The target is a YdhG-like domain-containing protein.

Target sequence: MTIAETIDDYIAKQNTWQSEQLAEFRKLVLSNDAVQEAWKWSVPVFLVEGKLVCAMSTFKDHIKFNFFQGASLHDQAGLFNSGLDSKQHRSINTSTGEVIDWPKLQQLVDEATTYAKGA

Starting minibinder: SPEEEFDKIMDELEEEFISSVMDIAHKLLKKLLKNGEIKDDDEYNSKREFFWDKAEDAFDYIEKKLKKEFLKLV

Predicted complex (target, then binder):
Amino acid sequence: MTIAETIDDYIAKQNTWQSEQLAEFRKLVLSNDAVQEAWKWSVPVFLVEGKLVCAMSTFKDHIKFNFFQGASLHDQAGLFNSGLDSKQHRSINTSTGEVIDWPKLQQLVDEATTYAKGA
Amino acid sequence: SPEEEFDKIMDELEEEFISSVMDIAHKLLKKLLKNGEIKDDDEYNSKREFFWDKAEDAFDYIEKKLKKEFLKLV
Repeated sequence: MTIAETIDDYIAKQNTWQSEQLAEFRKLVLSNDAVQEAWKWSVPVFLVEGKLVCAMSTFKDHIKFNFFQGASLHDQAGLFNSGLDSKQHRSINTSTGEVIDWPKLQQLVDEATTYAKGA
Repeated sequence: SPEEEFDKIMDELEEEFISSVMDIAHKLLKKLLKNGEIKDDDEYNSKREFFWDKAEDAFDYIEKKLKKEFLKLV
């Protein structure tokens, strides 16, 4: 099974609202042609030039978008709400009914991609 | 500066270190999930995040000790 098919299956097995949000995040991250998706640690992971950018996962009551170098990002919109005391990583936890600001999330992903390429 | 070069090298090494630790932790956690010692995917995800945090902490400790010794040489 290909990496893309594995990620398709991962997304499809979630609750409907989670599947929709994961599919949108995947599309958003892959809108940059330099980004590759991978399957690592039982979750979808996104890389640029072999370097970690971000990942996505689910819990029963929320979705997590994890940014491996989140502490080094400006995050102008203040989207990070989890992992705030971690050394490097930061995350966005979002629950059903919460509205994701996709344009601002795109800006954060673009910042993360640029940072990872420069690393 | 030598310090800046050290920091750049250690940033690259950190990702390799954490990824390697997590490859091992993932295999162990999947085994525990299969054996029923971890009850579900939520617990697996939580414990994976815990291991990630600890790997970051461990690398920070190693980096600080190595940096101290490196700066004595330069």

All structures and binding outcomes here are computed predictions, not experimental measurements.

## Candidate 1

What happens on changing the binder's methionine 22 to glutamine and glutamate 49 to serine? The candidate ranks far worse. In helix 1, Gln22 still lies against the target's Trp41, but in helix 2, Ser49 loses the salt bridge to the target's Lys64. Lost charge pairing and a more polar neighbor for the tryptophan may both cost something.

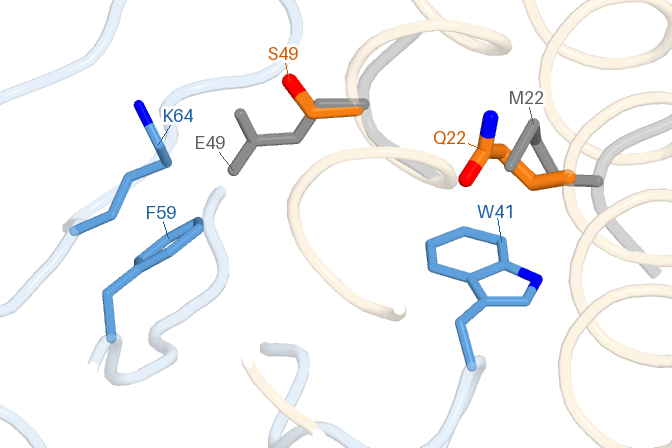
Methionine 22 to glutamine and glutamate 49 to serine by the target's Trp41, Phe59 and Lys64, with old side chains gray, new ones orange and target residues blue. Here and below, any dashes link polar atoms that lie close in one sampled model; the text goes by what most predictions agree on, which may be fewer bonds.

## Candidate 2

What about isoleucine 18 to valine, serine 19 to glycine, glutamate 49 to glutamine and aspartate 60 to asparagine? This ranks far worse than the start, with no reliable pose. The helix 1 positions, 18 and 19, only grazed the target. The helix 2 edits remove the charges that paired with its Lys64 and Lys87, a plausible cause.

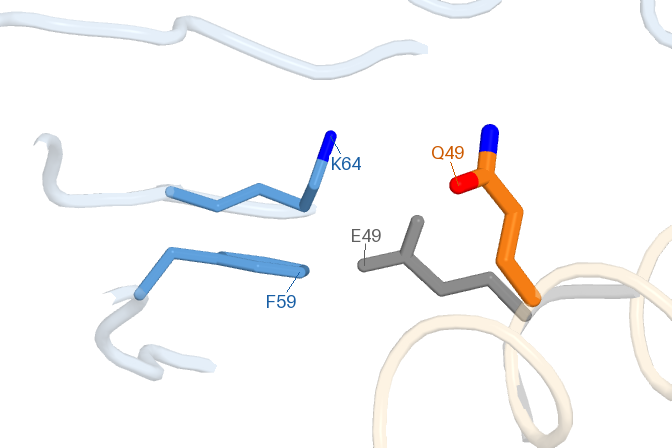
Glutamate 49 to glutamine, overlaid on the earlier pose, by the target's Phe59 and Lys64.

## Candidate 3

How do aspartate 40 to tyrosine, serine 46 to methionine and tryptophan 52 to isoleucine fare? Predicted binding is greatly impaired, and the placement is uncertain. The binder's loop residue Asp40 paired with the target's Lys60, while Ser46 contributed little contact. Its Trp52, in helix 2, rested against the target's Trp41, Phe68 and His89, an aromatic patch that isoleucine probably covers poorly.

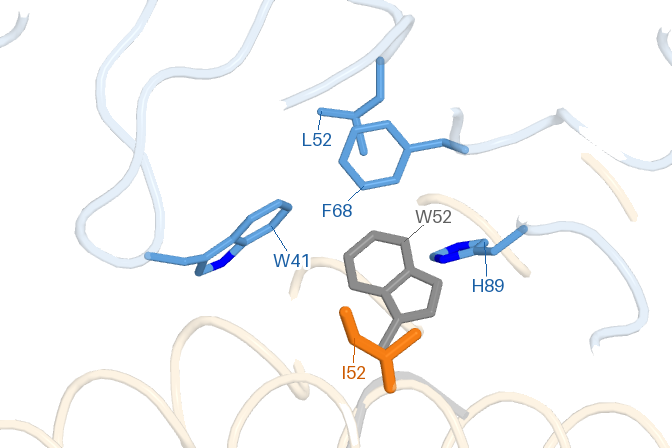
Tryptophan 52 to isoleucine by the target's Trp41, Phe68 and His89.

## Candidate 4

Suppose we change glutamate 15 to threonine, serine 46 to alanine, aspartate 53 to glutamine and glutamate 56 to asparagine? The result ranks far worse. In helix 1, Thr15 loses the hydrogen bond to the target's Leu52 backbone. In helix 2, Gln53 and Asn56 give up those to the target's Ser86–His89 loop, which may leave it poorly held.

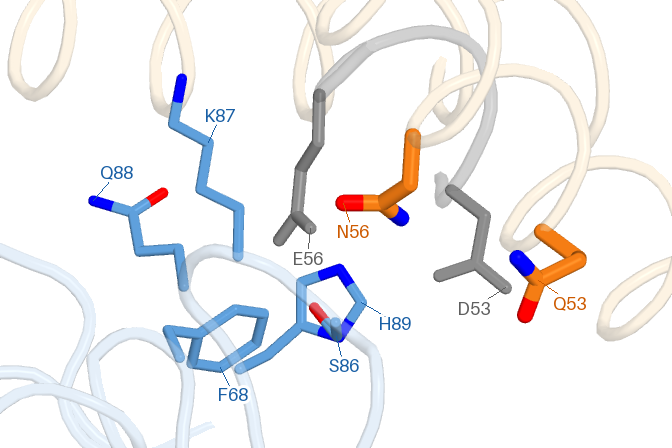
Aspartate 53 to glutamine and glutamate 56 to asparagine by the target's Ser86–His89 loop.

## Candidate 5

What do tryptophan 52 to phenylalanine and glutamate 56 to serine do? They are predicted to impair binding. The binder's Phe52 keeps the target's Phe68 and His89, trading Trp41 for Asn66. The short Ser56 bonds to the target's His89 but gives up glutamate's backbone bonds along that loop, possibly the greater loss.

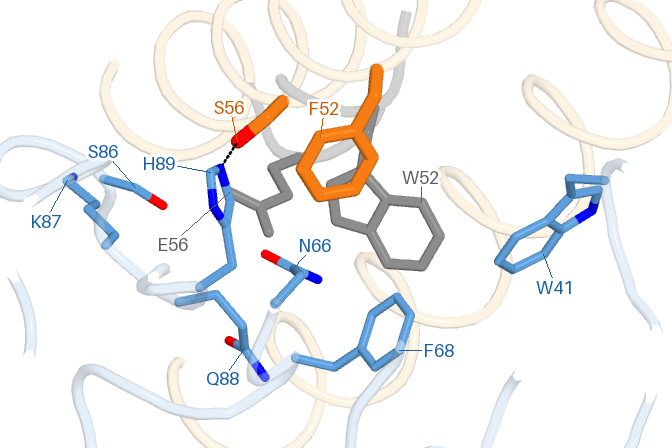
Tryptophan 52 to phenylalanine and glutamate 56 to serine by the target's Trp41, Asn66, Phe68 and His89.

## Candidate 6

And serine 19 to threonine, aspartate 42 to leucine and arginine 48 to alanine? The candidate ranks far worse and finds no dependable pose. In helix 2, Asp42 and Arg48 bonded to the target's backbone at Lys60 and Trp41, respectively. Neither replacement side chain can make such a bond.

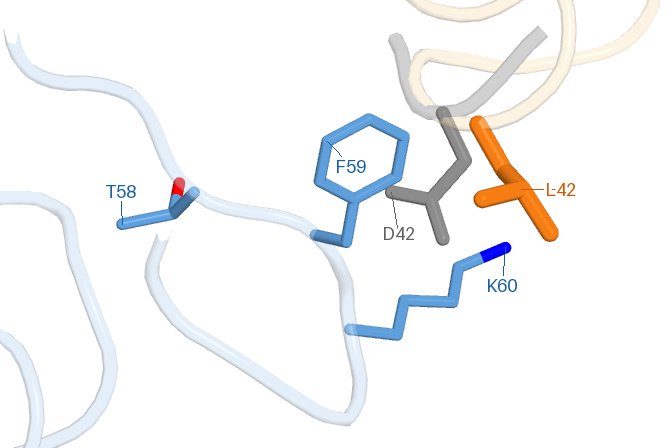
Aspartate 42 to leucine, overlaid on the earlier pose, by the target's Phe59 and Lys60.

## Candidate 7

Where do glutamate 14 to isoleucine, glutamate 49 to asparagine and aspartate 60 to glutamine leave us? With a design that ranks worse. Ile14, in helix 1, touches the target's Gln88 without the former hydrogen bond. Neutral Asn49 and Gln60 cannot form salt bridges with the target's Lys64 and Lys87, which may explain the decline.

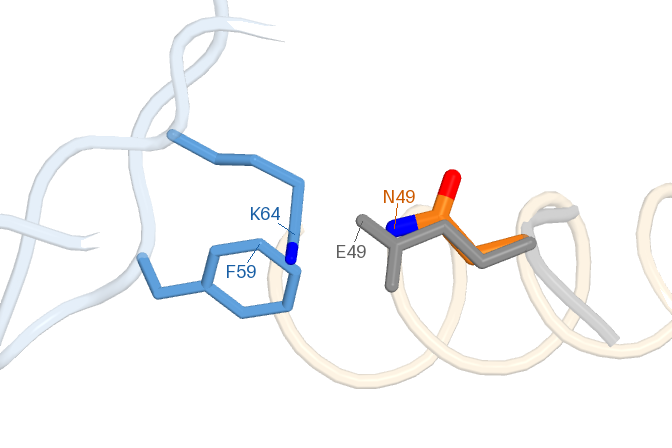
Glutamate 49 to asparagine by the target's Phe59 and Lys64.

## Candidate 8

What follows from asparagine 45 to glutamate, arginine 48 to methionine and glutamate 56 to aspartate? Predicted binding is severely impaired, and no convincing pose emerges. All three original helix 2 residues bonded to target backbone, Asn45 at Thr58. Such bonds depend on reach and on matching donors to acceptors, which these edits probably upset.

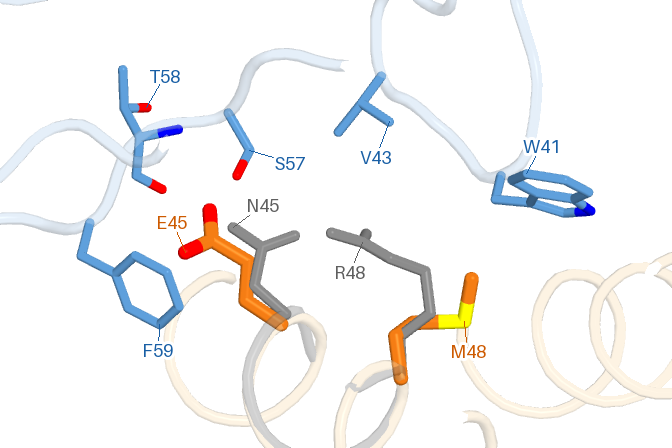
Asparagine 45 to glutamate and arginine 48 to methionine, overlaid on the earlier pose, by the target's Trp41, Thr58 and Phe59.

## Candidate 9

How about glutamate 14 to leucine, histidine 26 to tyrosine, asparagine 45 to aspartate and glutamate 49 to methionine? Together they rank far worse. Tyr26, in helix 1, keeps the target's Trp41 but leaves its Ser42. The other edits lose polar links to the target's Gln88, Thr58 and Lys64, and Met49's new contact with its His89 apparently cannot compensate.

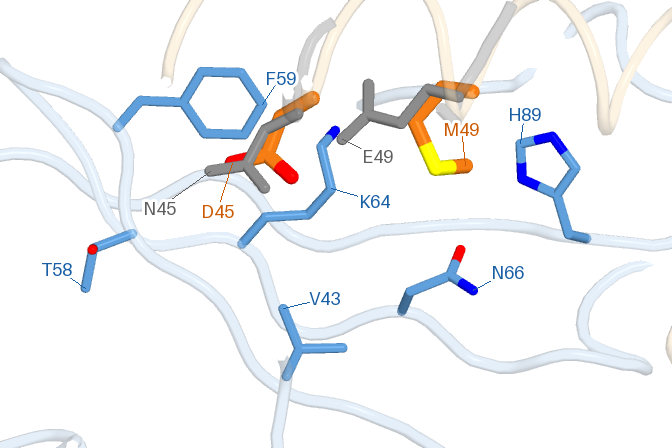
Asparagine 45 to aspartate and glutamate 49 to methionine by the target's Thr58, Phe59, Lys64 and His89.

## Candidate 10

What comes of arginine 48 to tyrosine and aspartate 60 to leucine? A far worse ranking, without a trustworthy pose. Arginine both lay against the target's Trp41 and bonded to its backbone, a double role that a rigid ring may not reproduce. Leucine also removes the charge facing the target's Lys87.

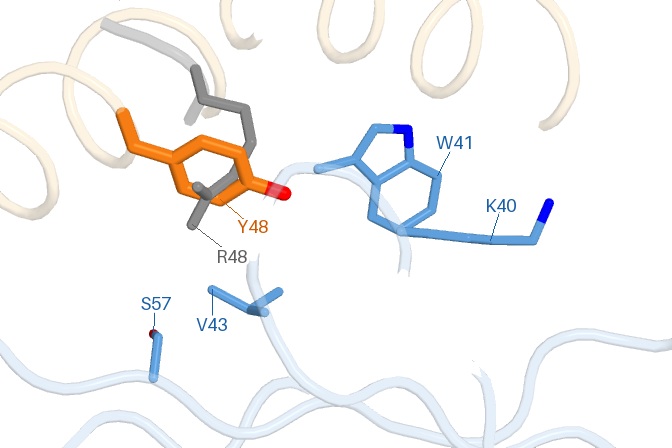
Arginine 48 to tyrosine by the target's Lys40, Trp41 and Val43.

## Candidate 11

What if we change glutamate 14 to proline and glutamate 49 to glutamine? This candidate ranks worse. The binder's Gln49 bonds to the target's His89 instead of pairing with Lys64. Pro14 loses the bond to the target's Gln88 and may also distort helix 1.

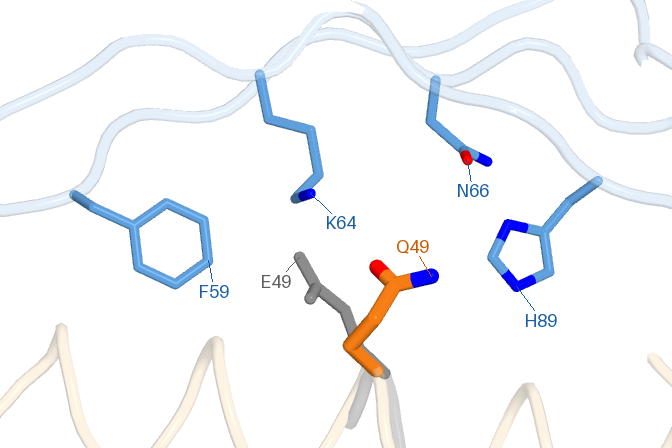
Glutamate 49 to glutamine by the target's Lys64 and His89.

## Candidate 12

How does the binder respond to aspartate 42 to serine and asparagine 45 to aspartate? It ranks far worse, so the start remains the best design so far. The pose shifts, and Asp45 engages the target's His62 and Lys64. These gains apparently do not repay the edited residues' lost bonds to the target's Thr58 and Lys60 backbone.

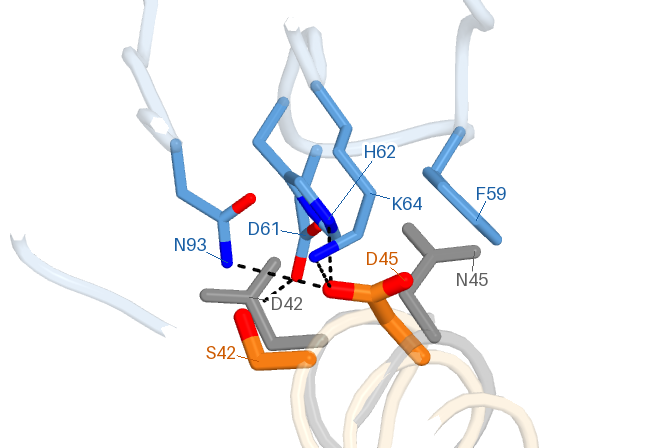
Aspartate 42 to serine and asparagine 45 to aspartate, with the old binder overlaid on the new pose, by the target's Phe59, His62 and Lys64.

## Candidate 13

What about glutamate 15 to leucine, tyrosine 44 to phenylalanine, serine 46 to threonine and aspartate 53 to glutamate? These are predicted to improve binding, and all carry forward. Leu15 trades a backbone bond for packing against the target's Leu52, Phe68 and Gln69, a partly greasy surface that may suit it. In helix 2, Phe44 and Glu53 lose hydrogen bonds, while Thr46 stays peripheral. No edit can be credited alone.

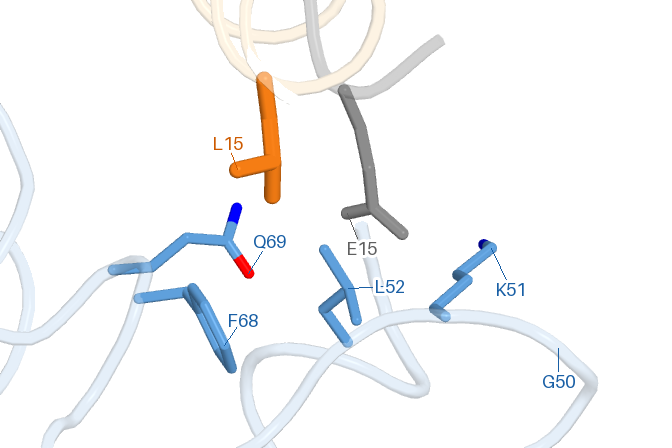
Glutamate 15 to leucine by the target's Leu52, Phe68 and Gln69.

## Candidate 14

What do tryptophan 52 to phenylalanine and glutamate 56 to serine do on this background? The pair now ranks better and is kept. The binder's Phe52 again meets the target's Asn66, Phe68 and His89, and Ser56 bonds to that histidine. Here Glu56 had already lost its backbone bonds, so shortening it may cost less than in candidate 5. The binder's Asp60 also gains a bond to the target's Lys87 backbone.

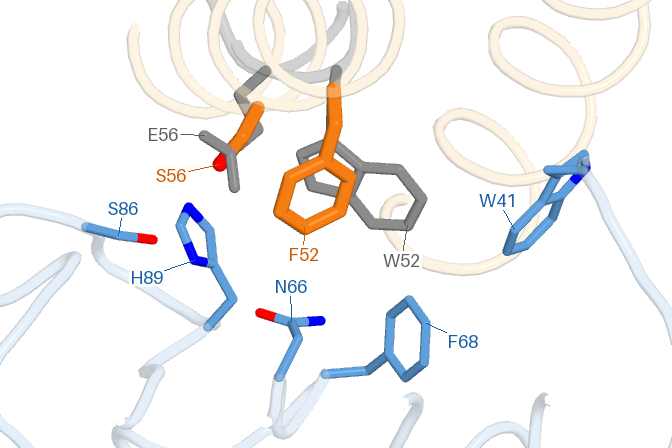
Tryptophan 52 to phenylalanine and glutamate 56 to serine by the target's Asn66, Phe68, Ser86 and His89.

## Candidate 15

And aspartate 11 to alanine, glutamate 14 to phenylalanine and glutamate 63 to tyrosine? The candidate ranks better and becomes the best design so far. In helix 1, the backbone bond at position 11 moves from the target's Gln88 to Gln69, and Phe14 reaches beyond Gln88 to Phe68 and His89. In helix 2, Tyr63 adds contact with the target's Lys87. Both rings plausibly help by burying more surface.

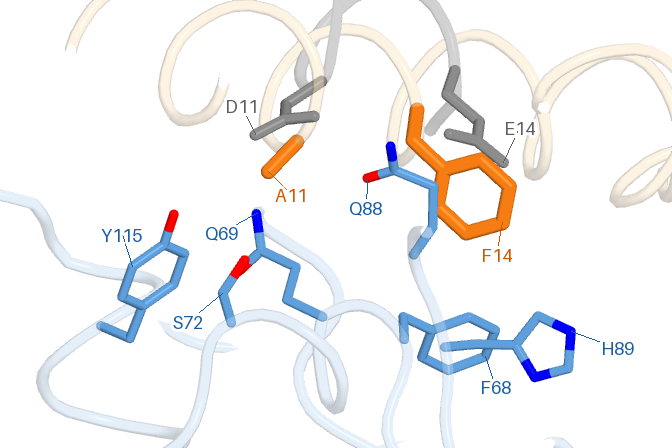
Aspartate 11 to alanine and glutamate 14 to phenylalanine by the target's Phe68, Gln69, Gln88 and His89.

## Candidate 16

What is the effect of lysine 8 to arginine and glutamate 12 to asparagine? The ranking is essentially unchanged, and neither edit is kept. Both helix 1 positions previously only brushed the target. Arg8 now bonds to its Tyr115 backbone and Asn12 to its Gln69, perhaps too exposed to water to add much.

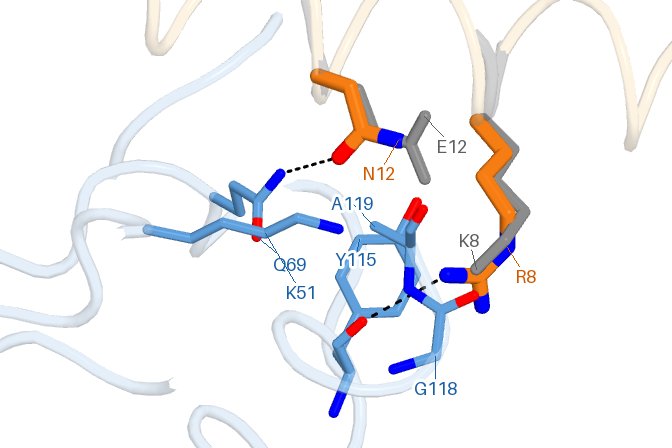
Lysine 8 to arginine and glutamate 12 to asparagine by the target's Gln69, Tyr115 and Ala119.

## Candidate 17

How do alanine 11 to asparagine, phenylalanine 14 to arginine and phenylalanine 52 to tryptophan compare? They rank far worse than the best design so far. The binder's Asn11 bonds to the target's Tyr115, and Trp52 regains the target's Trp41. But Arg14 leaves the target's Phe68 and His89, and the binder's Glu49 loses its salt bridge, losses that may outweigh those gains.

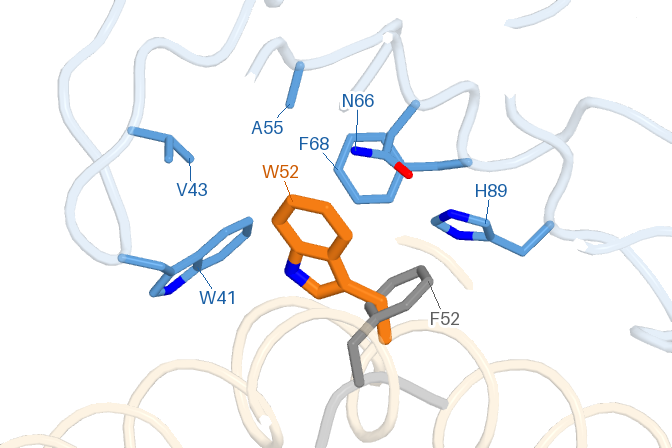
Phenylalanine 52 to tryptophan by the target's Trp41, Asn66, Phe68 and His89.

## Candidate 18

What happens with leucine 15 to methionine, phenylalanine 44 to serine and glutamate 49 to phenylalanine? Predicted binding is badly impaired, leaving the pose unresolved. The binder's Leu15 and Phe44 lay against the target's Gln69 and Ser42, respectively. Disturbing that packing while removing the acid opposite the target's Lys64 is probably too much.

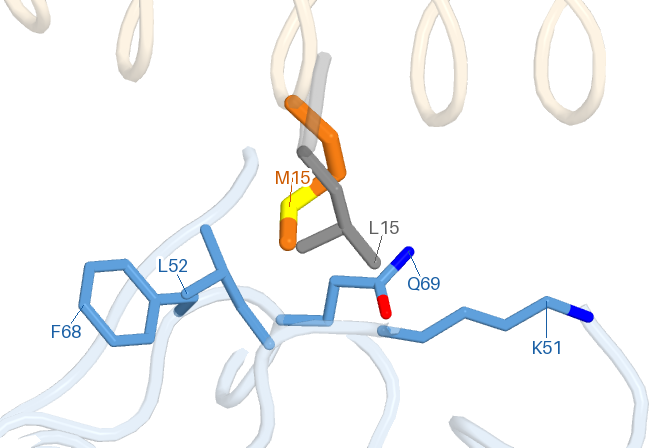
Leucine 15 to methionine by the target's Leu52, Phe68 and Gln69.

## Candidate 19

What about alanine 11 to tyrosine and phenylalanine 59 to serine? This ranks worse and is set aside. The binder's Tyr11 bonds to the target's Leu52 backbone and touches its Gln69, Tyr115 and Ala119. Ser59, in helix 2, loses the packing against the target's Gln88, which may matter more.

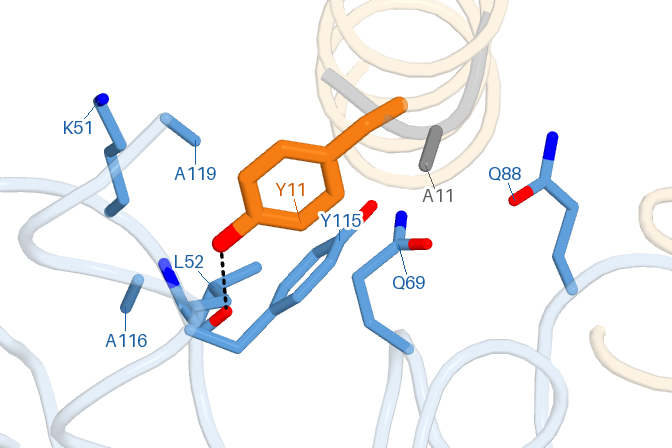
Alanine 11 to tyrosine by the target's Leu52, Gln69, Tyr115 and Ala119.

## What this target wants

Candidate 15, carrying the edits of candidates 13 and 14, is the overall best. It ranks far better than the start, with a confidently predicted interface.

Final sequence: SPEEEFDKIMAELFLEFISSVMDIAHKLLKKLLKNGEIKDDDEFNTKREFFFEKASDAFDYIYKKLKKEFLKLV

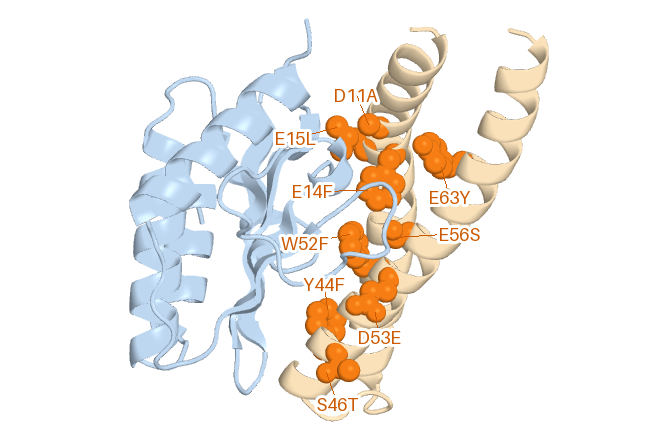
The final complex, with the target pale blue, the binder pale orange and side chains that differ from the start as orange spheres.

The predictions favor aromatic rings at binder positions 14 and 52 against the target's Phe68 and His89, with Leu15 beside its Gln69. Along the target's Lys87–His89 loop, they favor the binder's Phe59 and Tyr63 for packing, and Ser56 and Asp60 for hydrogen bonds. Around the target's Trp41 and Ser42, the binder retains Met22, Asp23, His26 and Phe44.

They also favor keeping the binder's Arg48 and Asn45 for bonds to the target's Trp41 and Thr58 backbone, and an acid at position 49 opposite the target's Lys64. Every candidate replacing one of these ranks lower, though always alongside other edits. Avoid trading these polar links or the aromatic packing for extra contacts at the rim, and judge each edit in context, since the same pair can rank worse on one background and better on another.